The target is the bacterial cell wall hydrolase CwlJ.

Target sequence: MYRGEKMSRIAYNQREVDLLARLIRAEAVGEGDEGMLLVGNVVVNRVAAQCDVFRDVTSITEAIYQKNAFAGVESPLFQGPANTKEKELAQKTIEYYRRSPATYALWFKNPGTNVVCPEKFYGYLAGRFKSHCFYDPGEELRCDF

Starting minibinder: QNYDAFYILALKQVDFAIEEYAKNNPALRKTLKKFKKDLKKKVKAQGGKFSKKEFDDFLDKLKAAGVKVSA

A model of the two together, with the target as the first chain:
């Protein structure tokens, strides 16, 4: 019985819960549930971000389909509706899941097996979870979220 | 001082490619350094402006040279 207009970090609909679930499956099913949650954290961060590079990204749909954003949209694992568990993970990321190393991350990268995370990419290395390196924006991008 | 954020990202992407993908590829390294030089010259001539479309075109140019890119 909480009164907030939102029980979530961002606006969404049920089709977008499915869409996000499919994306985190495509990007991170091999990383387990927490790996999928961390990728979802990045997607949600991009929607919530108040910075120029994501100013036109105002929905989960727009974030996922932005050109070159997520290779997962081209994966066979993106096809077909999400199952119940996958939707639950997506729902958590929309509502409240926000954890290191993805707390402020706007990018992640899989550098390859046994490759140390580069210290820089678009942003600065926040940390690693299994195969994914997560990157926070530098102050020069003036992001607030 | 007033460089577009997409220019900043383009510089970061090409620098990443130079350091990580072209480390042991002198020909690619030379090509990427030229792309970076041309990018800087273009943006300077445009007063620091660089659009999303220009950024996407730059990433396409990197891809055509064999660089793995992401946004």
């Amino acid at each position: 019985m909480y009164r907030g207009e939102k029980m979530s970090r961002i606006a969404y609909n049920q089709r977008e819960v499915d869409l996000l679930a499919r994306l985190i499956r495509a990007e991170a099913v091999g990383e387990g549930d927490e790996g999928m949650l961390l990728v979802g954290n990045v997607v949600v961060n991009r929607v919530a971000a108040q910075c120029d590079v994501f100013r036109d990204v105002t929905s989960i749909t727009e974030a996922i389909y932005q050109k070159n954003a997520f290779a997962g949209v081209e994966s066979p694992l993106f096809q077909g509706p999400a199952n119940t568990k996958e939707k639950e993970l997506a729902q958590k990321t929309i509502e409240y899941y926000r954890r290191s190393p993805a707390t402020y991350a706007l990018w992640f990268k899989n550098p390859g097996t046994n490759v140390v995370c580069p210290e820089k990419f678009y942003g600065y290395l926040a940390g690693r979870f299994k195969s994914h390196c997560f990157y926070d924006p530098g102050e020069e991008l003036r992001c607030d979220f | 001082q007033n460089y577009d954020a997409f220019y900043i990202l383009a510089l970061k992407q090409v620098d990443f490619a130079i350091e990580e993908y072209a480390k042991n590829n002198p020909a690619l390294r030379k090509t990427l350094k030229k792309f970076k030089k041309d990018l800087k010259k273009k943006v300077k001539a445009q007063g620091g402006k660089f659009s999303k479309k220009e950024f996407d075109d730059f990433l396409d140019k990197l891809k055509a040279a064999g660089v793995k890119v992401s946004a």

All structures and changes in binding described here are computed predictions, not measurements.

The first variant changes the binder's Phe6 to Trp and Gln13 to Arg, both in helix 1, and ranks better than the start. Trp6 packs on the target's Val53, as Phe did. Arg13 gives up a hydrogen bond to target Tyr122 but lies against both that ring and Phe121, which may offset the like charge of nearby Lys109. Neither change can be credited alone. Both are kept in the parent, the best design so far, on which each new variant is built.

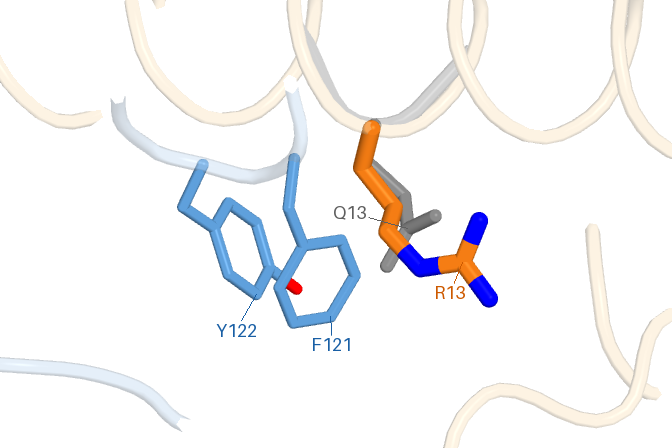
Gln13 to Arg beside target Phe121 and Tyr122, with the old side chain gray, the new one orange and target residues blue. Here and below, any dashes link polar atoms that lie close in one sampled model; the description keeps to bonds found in a majority of the models.

Changing Asp56 to Leu and Lys63 to Val in helix 3 sharply reduces predicted binding. In the parent, Asp56 rests against the target's Lys67 and Lys63 hydrogen-bonds to its Asn68. The variant has no reliable pose, possibly because hydrocarbon side chains suit this polar loop poorly. The parent stays.

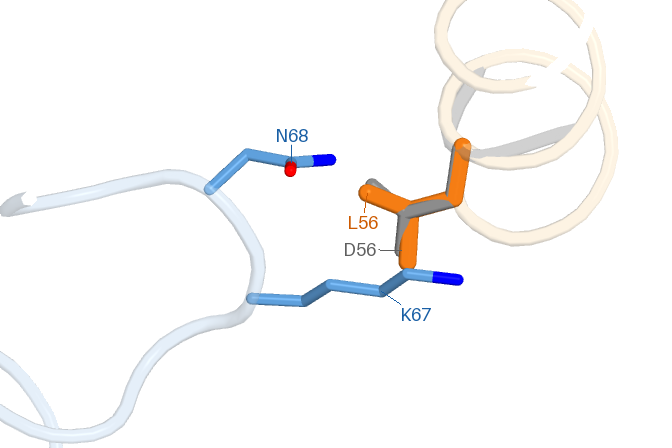
Asp56 to Leu near target Lys67 and Asn68, with the variant laid onto the parent's pose.

With Glu20 to Ile and Phe55 to Val, the design ranks far worse and is dropped. It cannot be placed on the target with confidence. Glu20 only grazes target Lys109 in the parent, while Phe55 packs on Tyr122. Shortening that aromatic side chain, or removing an acid near the lysine, could be responsible.

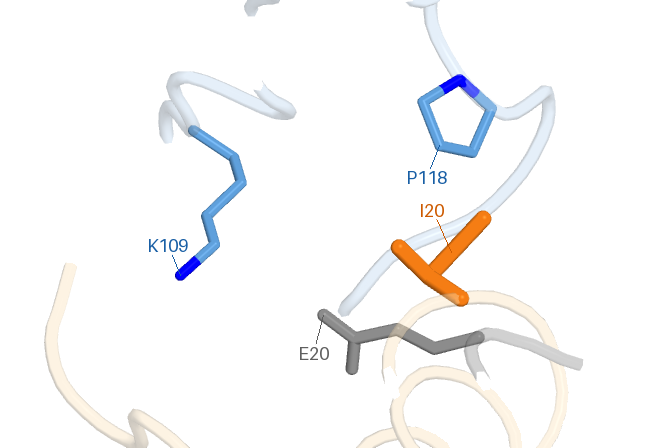
Glu20 to Ile near target Lys109 and Pro118.

The next variant changes Lys12 to Asn and Asp15 to Glu, and predicted affinity rises. Asn12 gives up the lysine's salt bridge to target Glu140, but keeps the packing on Tyr122 and the hydrogen bond to Tyr124, and adds a hydrogen bond to the Tyr122 backbone. Glu15, one methylene longer than an Asp that had no steady contact, forms a salt bridge with target Lys120. Either gain could matter, and both changes enter the parent.

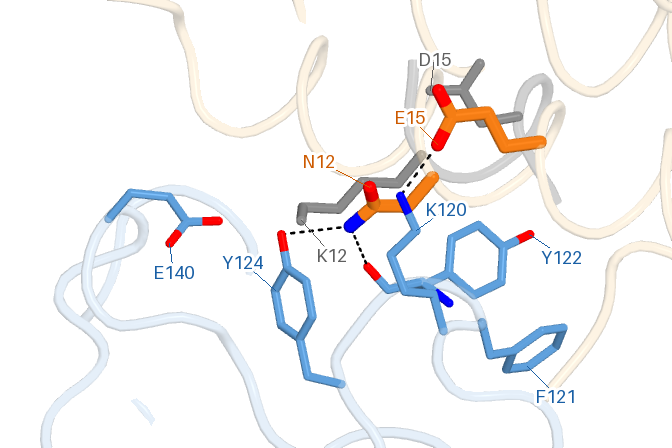
Lys12 to Asn and Asp15 to Glu among target Lys120, Phe121, Tyr122, Tyr124 and Glu140.

Leu9 to Val, paired with Lys63 to Tyr, ranks worse. Leu9 packs on the target's Val53, Trp107, Tyr122 and Leu141, and the shorter Val no longer reaches Leu141. Tyr63 rests on target Asn68 without the lysine's hydrogen bond. Both sites appear to fit less well, and the parent is retained.

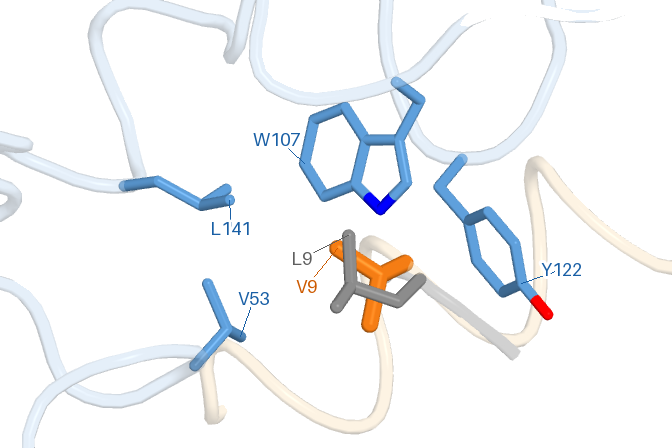
Leu9 to Val among target Val53, Trp107, Tyr122 and Leu141.

When Leu9 to Val is combined with Ser70 to Trp, predicted affinity falls steeply. This time Val9 loses target Tyr122. Trp70, in the binder's C-terminal tail, packs on the target's Asn68, Phe70 and Ala71 but lacks the serine's hydrogen bond to the backbone there. The binder's own Ala71 also loses its backbone hydrogen bond to target Arg46, suggesting that the bulky ring displaces the tail. Neither change is kept.

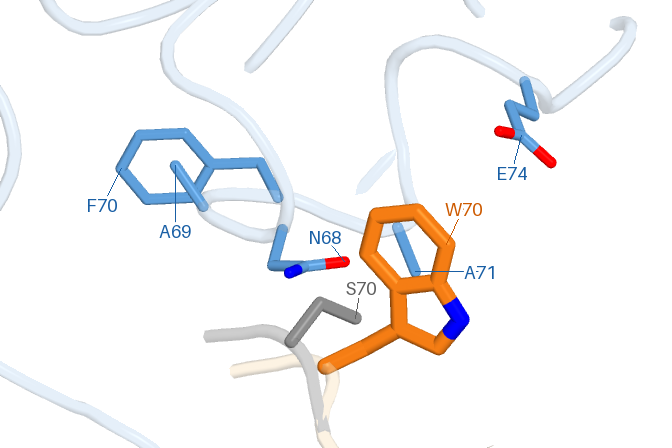
Ser70 to Trp beside target Asn68, Ala69, Phe70, Ala71 and Glu74.

Asn12 to Gln together with Lys63 to Arg ranks far worse, leaving the parent in place. Both changes are conservative, yet no dependable pose emerges. A longer amide may miss the hydrogen bonds that Asn12 makes to the target's Tyr122 backbone and Tyr124, and Arg may not reproduce the bond from Lys63 to Asn68.

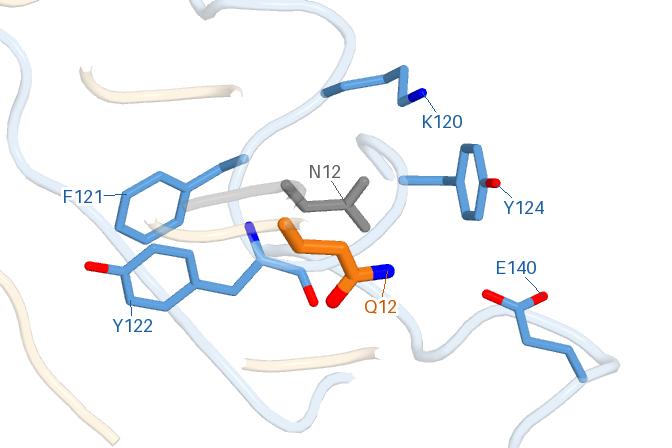
Asn12 to Gln near target Lys120, Phe121, Tyr122, Tyr124 and Glu140.

For Ile8 to Leu with Arg13 to Lys, predicted binding is greatly reduced. Leu8 keeps target Glu140 but loses Leu141, while Lys13 still packs on Phe121 and Tyr122. The binder's tail also loses hydrogen bonds to target Arg46, Ala71 and Phe108. The small local differences do not readily explain so large a drop. The variant is discarded.

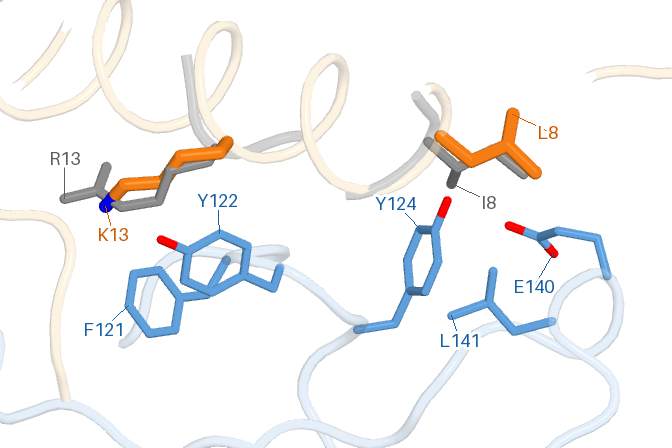
Arg13 to Lys and Ile8 to Leu with target Phe121, Tyr122, Tyr124, Glu140 and Leu141.

Changing Ala5 to Ser and Phe16 to Gln improves predicted binding. Ser5, like Ala, only brushes the target's Val53 and Leu141. Gln16 keeps the packing on Lys120 and Phe121 but loses Lys109 and Pro118. The contacts do not account for the gain, though a flexible polar side chain may suit this lysine-flanked site better than a ring. This variant becomes the parent.

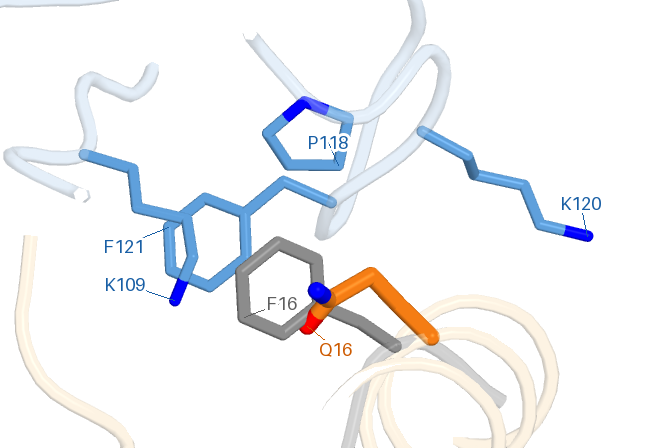
Phe16 to Gln near target Lys109, Pro118, Lys120 and Phe121.

Asn12 to Gln, now with Glu20 to Lys, ranks far worse and is not kept. The model finds no convincing pose. In the current parent Glu20 forms a salt bridge with target Lys109, so reversing its charge would replace attraction with repulsion. Gln12 may again disturb the hydrogen bonds at the target's Tyr122 and Tyr124.

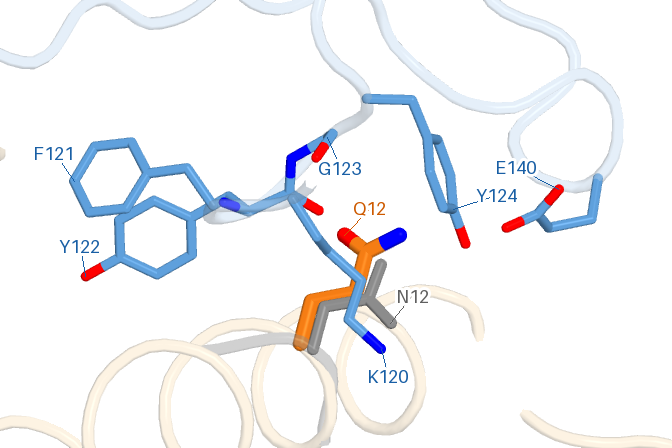
Asn12 to Gln near target Lys120 to Tyr124 and Glu140, with the variant laid onto the parent's pose.

With Trp6 to Arg and Arg13 to Gly, predicted affinity falls. Arg6 makes only marginal contact with target Val53, and Gly13 leaves Phe121 and hardly meets Tyr122. The like-charge contact with Lys109 disappears and new hydrogen bonds form elsewhere, but these apparently do not repay the lost packing. Glycine may also loosen the helix. The parent stands.

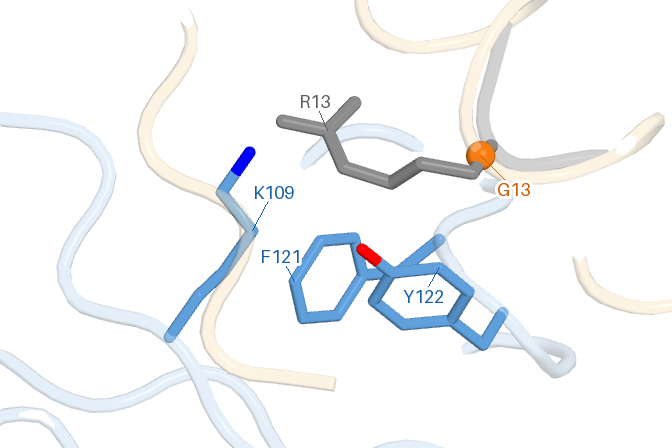
Arg13 to Gly near target Lys109, Phe121 and Tyr122.

A variant carrying Ser5 to Tyr and Gln16 to Val ranks worse and is set aside. Tyr5 gains packing on the target's Asp52 and Leu141, but the binder's Ile8 and Leu9 both lose Leu141, as though the ring crowds them out. Val16 touches the same target residues as Gln, Lys120 and Phe121, although its branched side chain is less suited to a helix.

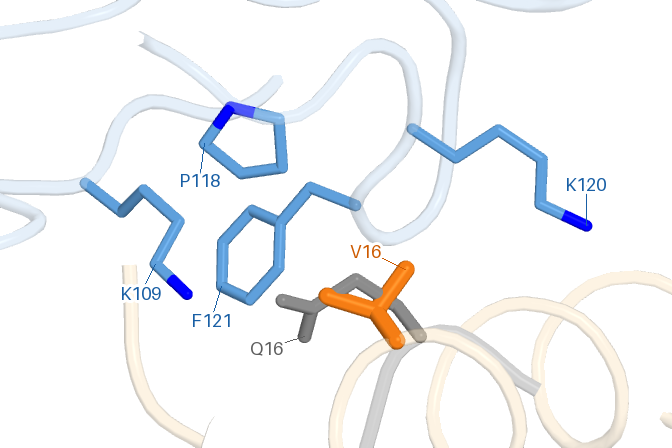
Gln16 to Val near target Lys109, Pro118, Lys120 and Phe121.

Ile8 to Thr and Glu20 to Pro together lower predicted affinity sharply, and the pose becomes uncertain. Thr offers less nonpolar surface for the target's Glu140 and Leu141. Pro cannot form the salt bridge to Lys109 and may distort helix 1. Neither is carried forward.

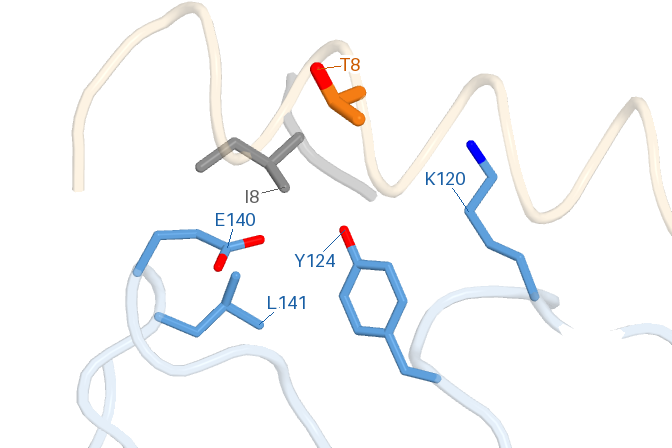
Ile8 to Thr near target Lys120, Tyr124, Glu140 and Leu141, with the variant laid onto the parent's pose.

Combining Leu9 to Ile with Glu20 to Lys ranks far worse, so the parent remains. No reliable pose is found. Ile branches closer to the backbone than Leu and may fit the target's Val53, Trp107, Tyr122 and Leu141 less well, but the charge reversal facing Lys109 could explain the result alone.

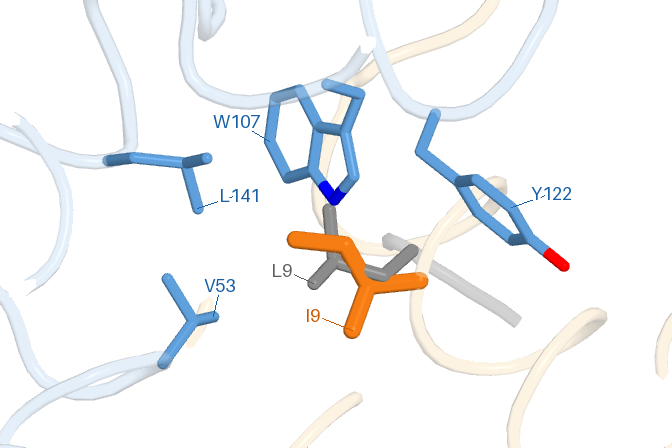
Leu9 to Ile among target Val53, Trp107, Tyr122 and Leu141.

With Ile8 to Leu and Arg13 to Glu, predicted binding is much reduced, and the variant is rejected. An acid at position 13 might be expected to suit target Lys109, but the complex cannot be modelled with confidence. Glu may cover the target's Phe121 and Tyr122 poorly. Leu8 was also present in the Lys13 variant, so it could underlie both losses.

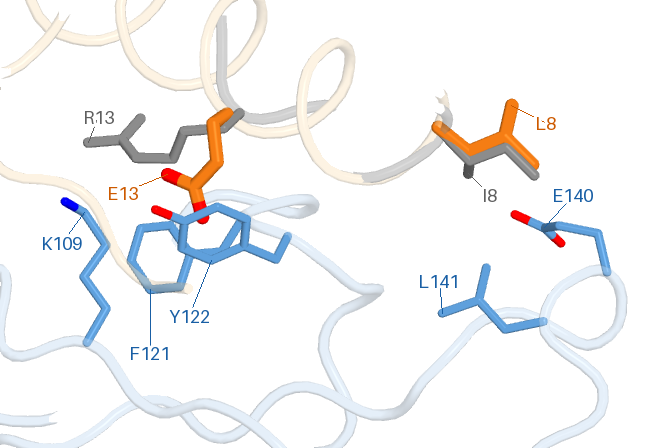
Ile8 to Leu and Arg13 to Glu near target Lys109, Phe121, Tyr122, Glu140 and Leu141, with the variant laid onto the parent's pose.

Changing Asn12 to Ala and the binder's Ala71 to Ile ranks worse, and neither change is adopted. Ala12 cannot make the hydrogen bonds to target Tyr122 and Tyr124. Ile71 keeps the backbone bond to target Arg46 and packs on Ala69 and Tyr122, but loses Phe108 and moves its backbone pairing to Asn68. The added packing apparently does not make up for these losses.

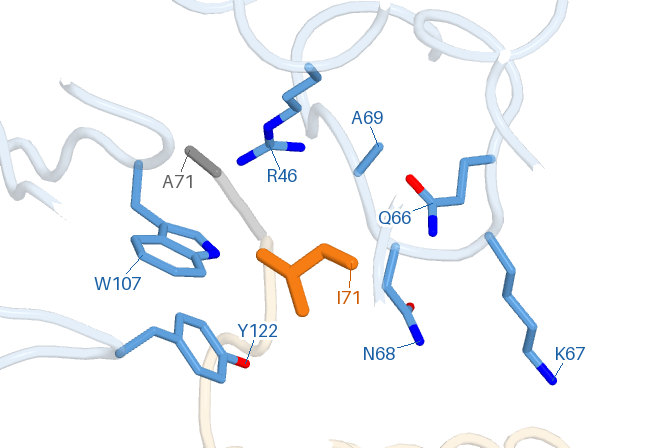
Binder Ala71 to Ile among target Arg46, Gln66 to Ala69, Trp107 and Tyr122.

The best design overall carries Ala5 to Ser, Phe6 to Trp, Lys12 to Asn, Gln13 to Arg, Asp15 to Glu and Phe16 to Gln. It ranks far better than the start, and its interface is predicted with confidence.

Final sequence: QNYDSWYILALNRVEQAIEEYAKNNPALRKTLKKFKKDLKKKVKAQGGKFSKKEFDDFLDKLKAAGVKVSA

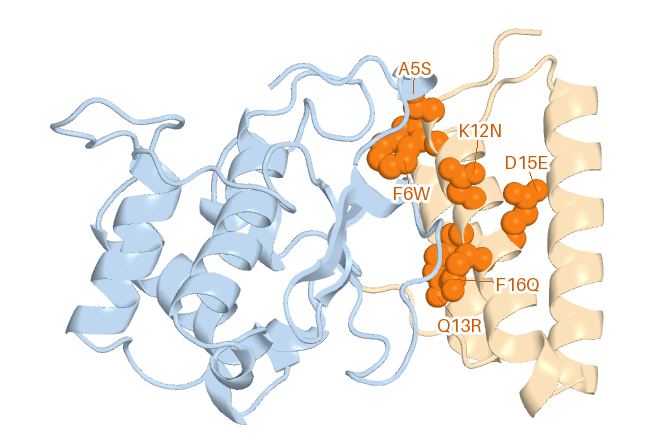
The final complex, with the target pale blue, the binder pale orange and side chains that differ from the start as orange spheres.

Because changes came in pairs, preferences at single positions are inferences. The predictions favor a helix that covers the target's Val53, Trp107, Phe121, Tyr122 and Leu141, with an aromatic residue at binder position 6, Ile at 8, Leu at 9 and Arg at 13, supported by Phe55 from helix 3. Position 12 appears to need a short amide that hydrogen-bonds to the target's Tyr122 backbone and Tyr124. Glutamates at 15 and 20 pair with target Lys120 and Lys109, and Gln is favored at 16. Binder Asp60 and Lys63 meet target Lys67 and Asn68, while small residues at 70 and 71 seem to let the tail's backbone bond to target Arg46, Ala69 and Phe108.

The predictions disfavor shortening or reshaping the side chains at binder positions 8 and 9, replacing Asn12 with Gln or Ala, removing the acid at 20, replacing Lys63, and adding bulk at 5, 70 or 71.